# Substitutions in a nanobody modelled against a PemK/MazF family toxin

The target was a type II toxin-antitoxin system PemK/MazF family toxin from Streptosporangiaceae.

Target sequence: MRRGEIWTIEGIGRAIGREDRIVLIVSHDALAGSAPMVMVAPIDTAGAAPQTLVTVPIADPLPALLRLDMITAVRRERLRTPRGRLSPEDQERVDIALRTALDL

Starting nanobody, numbered sequentially along the chain: EVKLVESGGGLVQPGGSLRLSCAASGSIFFDYFMGWYRQTPGKQRDLVADIFFFFLADYGDSVKGRFTISRDNTKNTVYLQMNSLKPEDTAVYYCYGDFDTKGDYWGQGTQVTVSS

Computed backbone of the complex, before any changes:
């Protein structure tokens, strides 16, 4: 797995057919490739508000809103299935939003 | 060990409201997945609402617009505000929590009865 990839994360209700949620990989590739914990950003697929300083709307690989204000670490084994990768353009917008969220 | 403690169930008239609480006790890691499921006799547990990453809520189709899930991370507690209750909402409501390295847990369930 690499930075900018979108993965399913293991969620509740799998035994009753609940689909797993998706997250964006934000770790550096060296960390995402080997570290036991992977930094991720939540993805909102239910609807979209206008872009803010810390959110990024995307259309590819699916319509969604990336939430860069809630970065967290998850165990690698919870990341189940790759669902695509950000375009270079969207990755650049994510990079800007991350710097903005952290005042860098 | 994590223990889930549900409260707030009971008997209510159609159109009424209830608020369920589920408190997770014990030492837990930052777990980002808690929710509510409900079950009627002879059927599988159905999603009512869950909350992911403290704010990404999802709802079962039959409760959208009537139920609201919220979370107080200082107490490791989720709430389910149930408004405009219907007889079809009658079920046992189970809390679920995924606490990562501590495992995942179901509560004991709390009965909600909506009776005309």
């Amino acid at each position: 797995m690499r930075r900018g990839e979108i993965w399913t994360i293991e969620g509740i209700g799998r035994a009753i057919g609940r689909e797993d949620r998706i997250v964006l990989i934000v770790s550096h590739d060296a960390l995402a490739g080997s570290a036991p914990m992977v930094m991720v950003a939540p993805i909102d697929t239910a609807g979209a508000a206008p872009q803010t300083l810390v959110t990024v709307p995307i259309a590819d690989p699916l319509p969604a809103l990336l939430r860069l204000d809630m970065i967290t670490a998850v165990r690698r084994e919870r990341l189940r299935t790759p669902r695509g990768r950000l375009s270079p353009e969207d990755q650049e917008r994510v990079d800007i939003a991350l710097r903005t969220a952290l005042d860098l | 060990e994590v223990k889930l403690v549900e409260s707030g169930g009971g008997l209510v008239q159609p159109g009424g409201s209830l608020r369920l609480s589920c408190a997770a006790s014990g030492s837990i890691f930052f777990d980002y997945f808690m929710g509510w499921y409900r079950q009627t006799p002879g059927k599988q547990r159905d999603l009512v609402a869950d909350i992911f990453f403290f704010f990404l809520a999802d709802y079962g189709d039959s409760v959208k617009g009537r139920f609201t899930i919220s979370r107080d991370n200082t107490k490791n507690t989720v709430y389910l505000q149930m408004n405009s209750l219907k007889p079809e909402d009658t079920a046992v409501y189970y809390c679920y929590g995924d606490f990562d390295t501590k495992g995942d847990y179901w509560g004991q369930g709390t009965q909600v009865t909506v009776s005309s």

All structures and binding outcomes were computed from predicted interfaces, and none was measured.

## 1. Phenylalanine 53 to lysine

The binder's Phe53, in CDR2, rested against target Val23, Pro42 and Thr72. Its substitution by lysine was predicted to be inconsequential and was not kept. Lys53 touched and hydrogen-bonded to Thr72, perhaps offsetting the lost hydrophobic contacts.

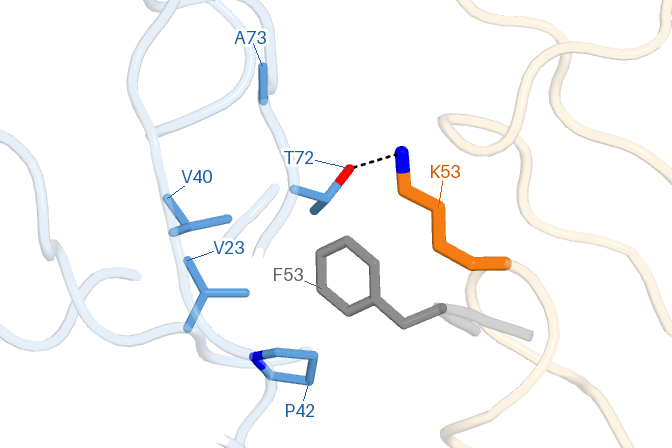
Phenylalanine 53 to lysine near target Val23, Pro42 and Thr72, with the old side chain gray, the new one orange and target residues blue. Dashes in these pictures mark polar contacts in a single prediction; the discussion ignores those that don't recur across predictions.

## 2. Tyrosine 96 to methionine

Tyr96, in the binder's CDR3, lay against target Ile12. With methionine, the predicted affinity was essentially unchanged, and the starting design remained the current lead. Met96 kept the contact, suggesting that it did not require an aromatic ring.

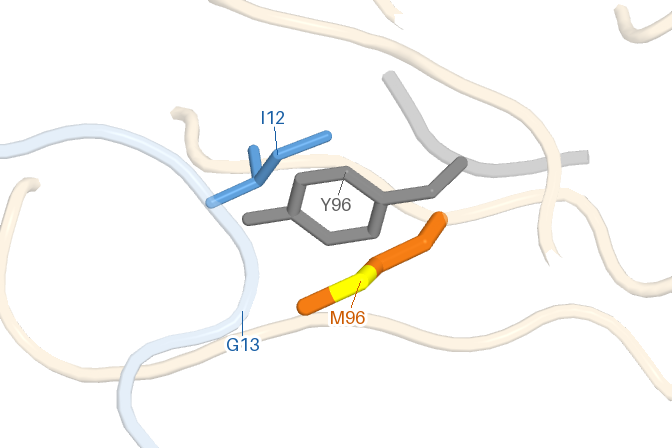
Tyrosine 96 to methionine beside target Ile12 and Gly13.

## 3. Phenylalanines 33 and 52 to histidine

The binder's Phe33, in CDR1, contacted target Gly11 and Ile12, while its Phe52, in CDR2, met Ile9, Arg21 and Val23. Once both became histidine, the modelled interaction weakened, and the variant was discarded. No reliable binding orientation emerged. Smaller, more polar rings may have suited this largely hydrophobic surface poorly, although their separate effects were unknown.

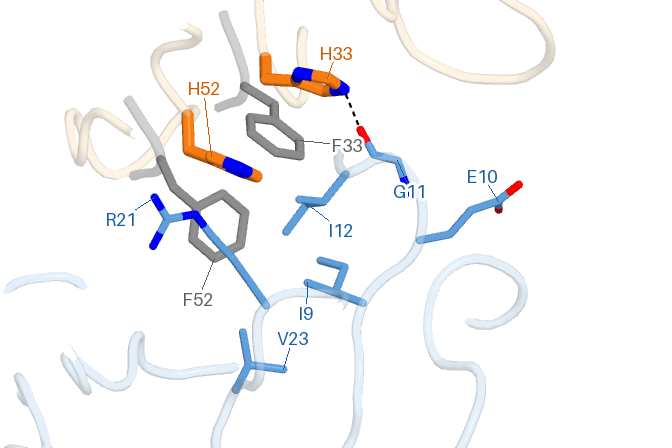
Phenylalanines 33 and 52 to histidine near target Ile9, Gly11, Ile12, Arg21 and Val23.

## 4. Phenylalanine 52 to threonine and aspartate 58 to asparagine

This variant removed the binder's Phe52 ring from target Ile9, Arg21 and Val23, and neutralized its CDR2 Asp58, which formed a salt bridge with target Arg18. The target was predicted to be held more weakly, and both substitutions were dropped. Again the complex could not be modelled with confidence. Loss of Phe52, shared with the preceding variant, was a plausible but unisolated cause.

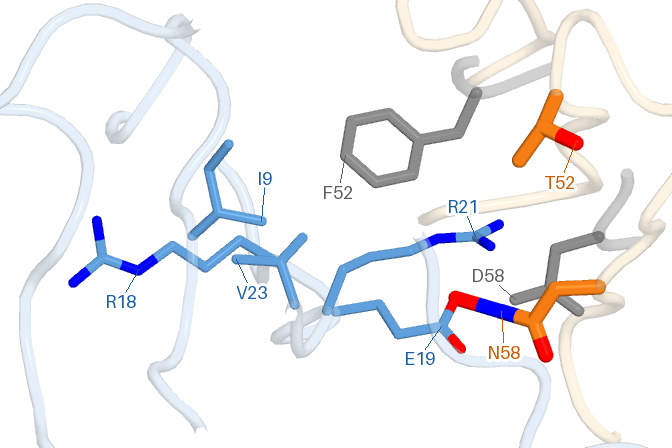
Phenylalanine 52 to threonine and aspartate 58 to asparagine near target Ile9, Arg18, Arg21 and Val23.

## 5. Glycine 103 to lysine

Gly103, in the binder's CDR3, had no consistent contact with the target. Lysine represented a predicted gain for binding, and this variant became the current lead. Lys103 had no stable contact either, but the nanobody shifted: its Phe30 reached target Ala73 and its Asp31 reached Val74 and the Arg75 backbone, while some other contacts lapsed. The effect was presumably indirect, perhaps through loop conformation.

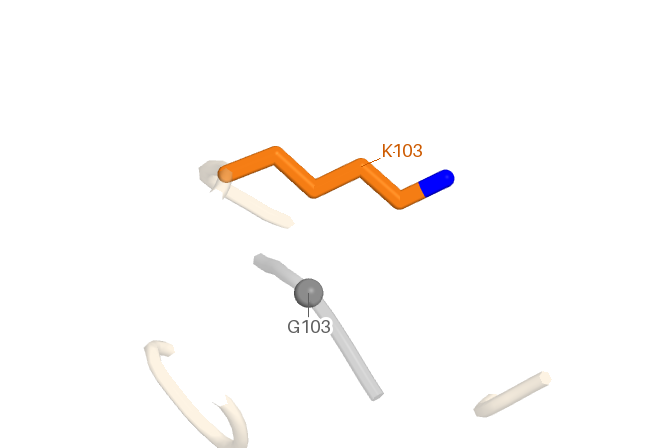
Glycine 103 to lysine, with the old binder overlaid on the new pose and no target residue near enough to draw.

## 6. Tyrosine 32 to isoleucine

The binder's Tyr32, in CDR1, only grazed target Arg78. Isoleucine was predicted to be detrimental and was not retained. Ile32 reached target Ile9 and Val74, but the nanobody moved and its Phe30 and Asp31 lost the contacts just acquired. In this background, the exchange was apparently unfavorable.

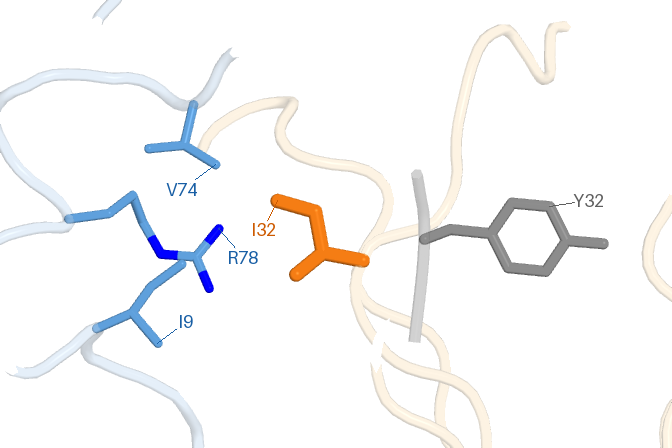
Tyrosine 32 to isoleucine near target Ile9, Val74 and Arg78, with the old binder overlaid on the new pose.

## 7. Phenylalanine 54 to tyrosine and leucine 56 to glycine

In the binder's CDR2, Phe54 rested on target Met70, and the Leu56 backbone hydrogen-bonded to target Arg21. The predicted outcome was a loss of affinity, so the current lead stood. Gly56 preserved the bond, but Tyr54 only brushed Met70, and the binder's Phe55 lost that residue. Glycine may have loosened the loop, though neither substitution was tested alone.

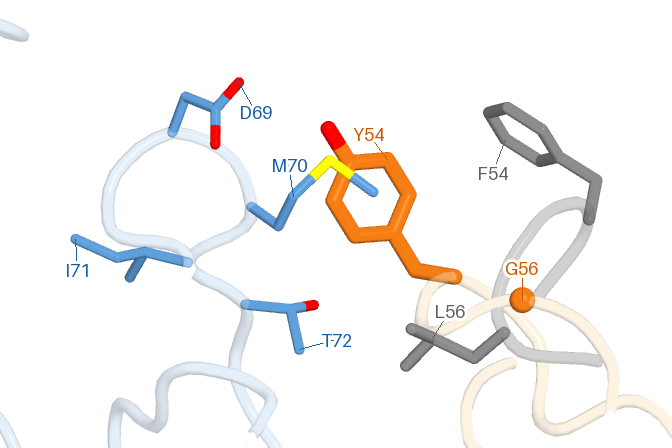
Phenylalanine 54 to tyrosine and leucine 56 to glycine near target Met70, Ile71 and Thr72, with the old binder overlaid on the new pose.

## 8. Phenylalanine 33 to serine

In the current lead, the binder's Phe33 contacted target Ile9, Glu10, Gly11, Arg21 and Arg78. Once serine was introduced, the modelled interaction weakened, and the variant was set aside. Ser33 scarcely reached target Ile12, and the nanobody shifted. Consistent with the histidine variant, this position seemed to need a large hydrophobic side chain.

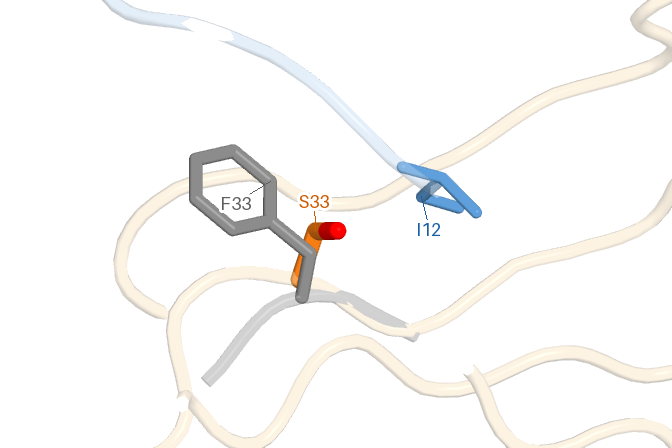
Phenylalanine 33 to serine beside target Ile12, with the old binder overlaid on the new pose.

## 9. Phenylalanine 54 to tyrosine and tyrosine 96 to tryptophan

The binder's Phe54 lay on target Met70, while its Tyr96 now only skimmed target Ile12. With both substitutions, the target was predicted to be held more tightly, and this variant became the current lead. The new rings made much the same contacts, although the binder's Asp31 gained target Arg78. The contacts did not clearly explain the improvement, and neither substitution could be credited alone. Tyr54 was evidently tolerated here, making Gly56 the likelier liability in variant 7.

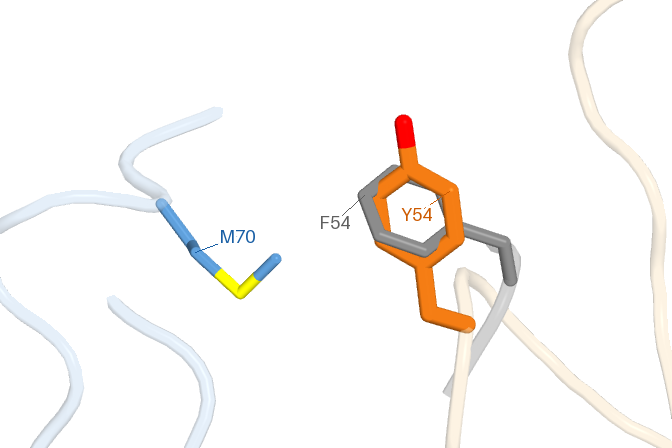
Phenylalanine 54 to tyrosine beside target Met70.

## 10. Phenylalanine 99 to tryptophan

Phe99, in the binder's CDR3, lightly touched target Arg75 and Arg78. Tryptophan amounted to a large predicted loss for binding and was rejected. The Trp99 backbone hydrogen-bonded to Arg75, but the binder's Asp31 lost target Arg78 and its Phe53 lost Pro42. The bulkier ring may have disturbed how the loops sat together.

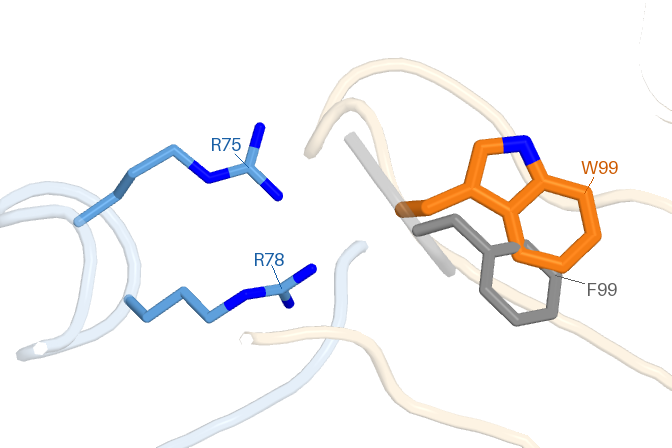
Phenylalanine 99 to tryptophan beside target Arg75 and Arg78.

## 11. Threonine 101 to proline

The binder's Thr101, in CDR3, leaned on target Arg75 and Arg78. Proline was predicted to be detrimental and was not kept. Pro101 made only glancing contact with target Ile12, Arg75 and Glu77. Its rigid backbone probably hindered the loop's fit against the arginines.

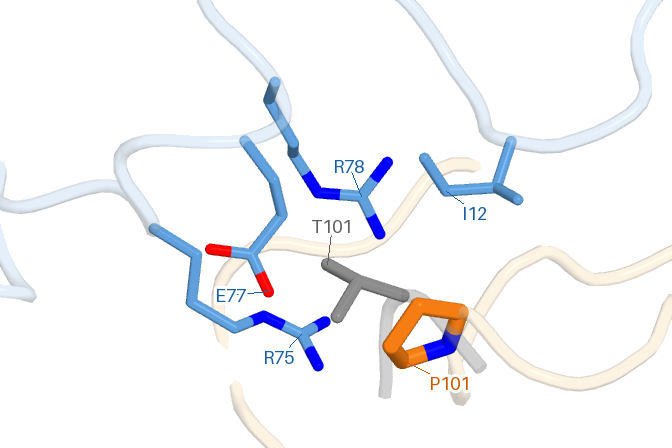
Threonine 101 to proline near target Ile12, Arg75, Glu77 and Arg78.

## 12. Leucine 56 to methionine and aspartate 98 to serine

The binder's Leu56 touched and hydrogen-bonded to target Arg21, while its CDR3 Asp98 engaged target Ile12 and formed a salt bridge with Arg78. The predicted outcome was a loss of affinity, leaving the current lead unchanged. Met56 kept Arg21 and added target Pro42, whereas Ser98 made a neutral hydrogen bond in place of the salt bridge. The missing charge was a likely, though unisolated, cause.

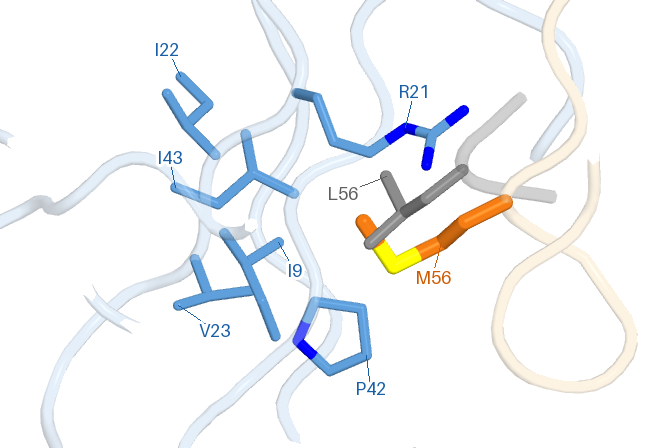
Leucine 56 to methionine near target Arg21, Val23 and Pro42.

## 13. Aspartate 58 to glycine and lysine 102 to threonine

The binder's Asp58 formed salt bridges with target Arg14 and Arg18, and its CDR3 Lys102 grazed target Ile12. Once both were replaced, the modelled interaction persisted essentially unaltered, and the variant was not adopted. The salt bridges disappeared, but the binder's framework Tyr37 and Leu47 gained contacts with Arg14, possibly in compensation. Asp58 thus appeared dispensable in this setting.

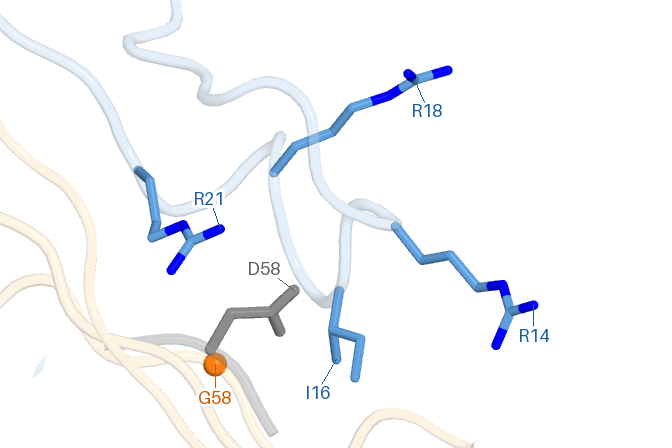
Aspartate 58 to glycine near target Arg14, Ile16, Arg18 and Arg21.

## 14. Aspartate 50 to histidine and aspartate 100 to tyrosine

The binder's CDR2 Asp50 formed a salt bridge with target Arg21 while lying near the like-charged Glu10, and its CDR3 Asp100 brushed target Arg75 and Arg78. The target was predicted to be held far more weakly, and the pair was discarded. The nanobody shifted, His50 met target Ile12, and Tyr100 scarcely reached Arg75. Removing two negative charges facing an arginine-rich surface was probably costly, although their shares could not be separated.

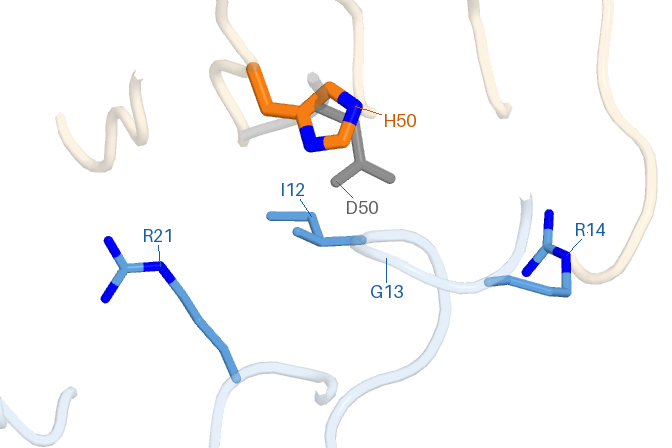
Aspartate 50 to histidine near target Ile12, Arg14 and Arg21.

## 15. Phenylalanine 30 to asparagine

Phe30, in the binder's CDR1, made marginal contact with target Thr72. Asparagine was a predicted loss for binding and was dropped. Asn30 found no lasting partner, and the binder's Phe53 lost target Pro42 and Met70. The Phe30 ring may have helped to position CDR2.

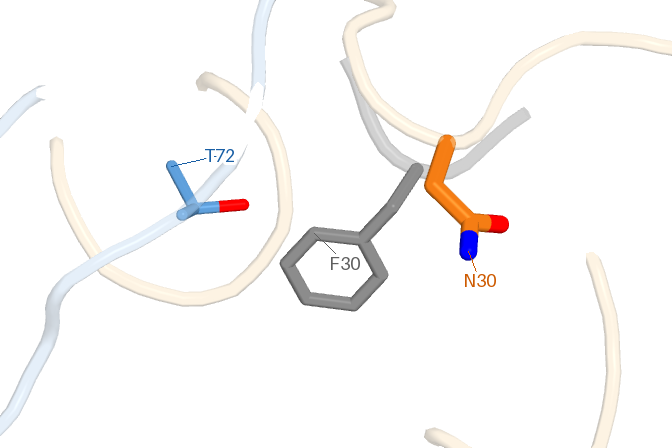
Phenylalanine 30 to asparagine beside target Thr72.

## 16. Tyrosine 32 to isoleucine

The substitution from variant 6 was repeated on the current lead, now carrying Tyr54 and Trp96, where the binder's Tyr32 still grazed target Arg78. It was predicted to be beneficial and was retained. Ile32 met target Ile9 and the nanobody shifted. Its Asp31 again lost target Val74 and Arg75, but this time its Phe33 gained Arg14 and its Tyr37 gained Ala15. The value of isoleucine therefore seemed to depend on the pose that the other residues allowed.

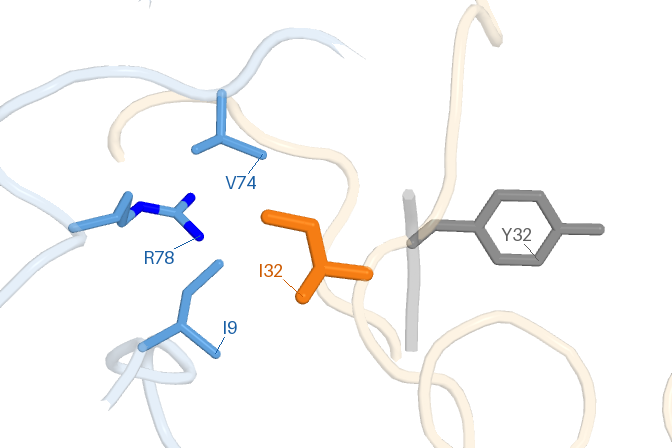
Tyrosine 32 to isoleucine near target Ile9, Val74 and Arg78, with the old binder overlaid on the new pose.

## The final design and what the target favored

The best design combined glycine 103 to lysine, phenylalanine 54 to tyrosine, tyrosine 96 to tryptophan and tyrosine 32 to isoleucine. It was predicted to bind far better than the starting nanobody, with moderate confidence in the modelled interface.

Final sequence: EVKLVESGGGLVQPGGSLRLSCAASGSIFFDIFMGWYRQTPGKQRDLVADIFFYFLADYGDSVKGRFTISRDNTKNTVYLQMNSLKPEDTAVYYCWGDFDTKKDYWGQGTQVTVSS

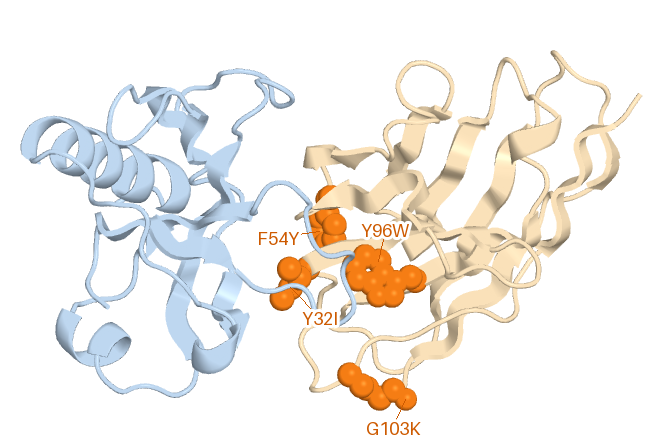
The final complex, with the target pale blue, the binder pale orange and side chains differing from the start as orange spheres.

The predictions favored large hydrophobic side chains at binder positions 33 and 52, covering target Gly11, Ile9 and Arg21, and an aromatic stretch at binder positions 53 to 55 over target Pro42, Met70 and Thr72. They also favored negative charge facing the target's arginines, with the binder's Asp50 paired with Arg14 and its Asp98 and Asp100 with Arg78. Binder positions 53, 58 and 96 were more tolerant, and Ile32 helped only in the background containing Tyr54 and Trp96.

The models argued against smaller polar residues at binder positions 30, 33 and 52, tryptophan at 99 and proline at 101. On the evidence of paired substitutions only, they also disfavored glycine at 56 and removal of the charges at 50, 98 and 100.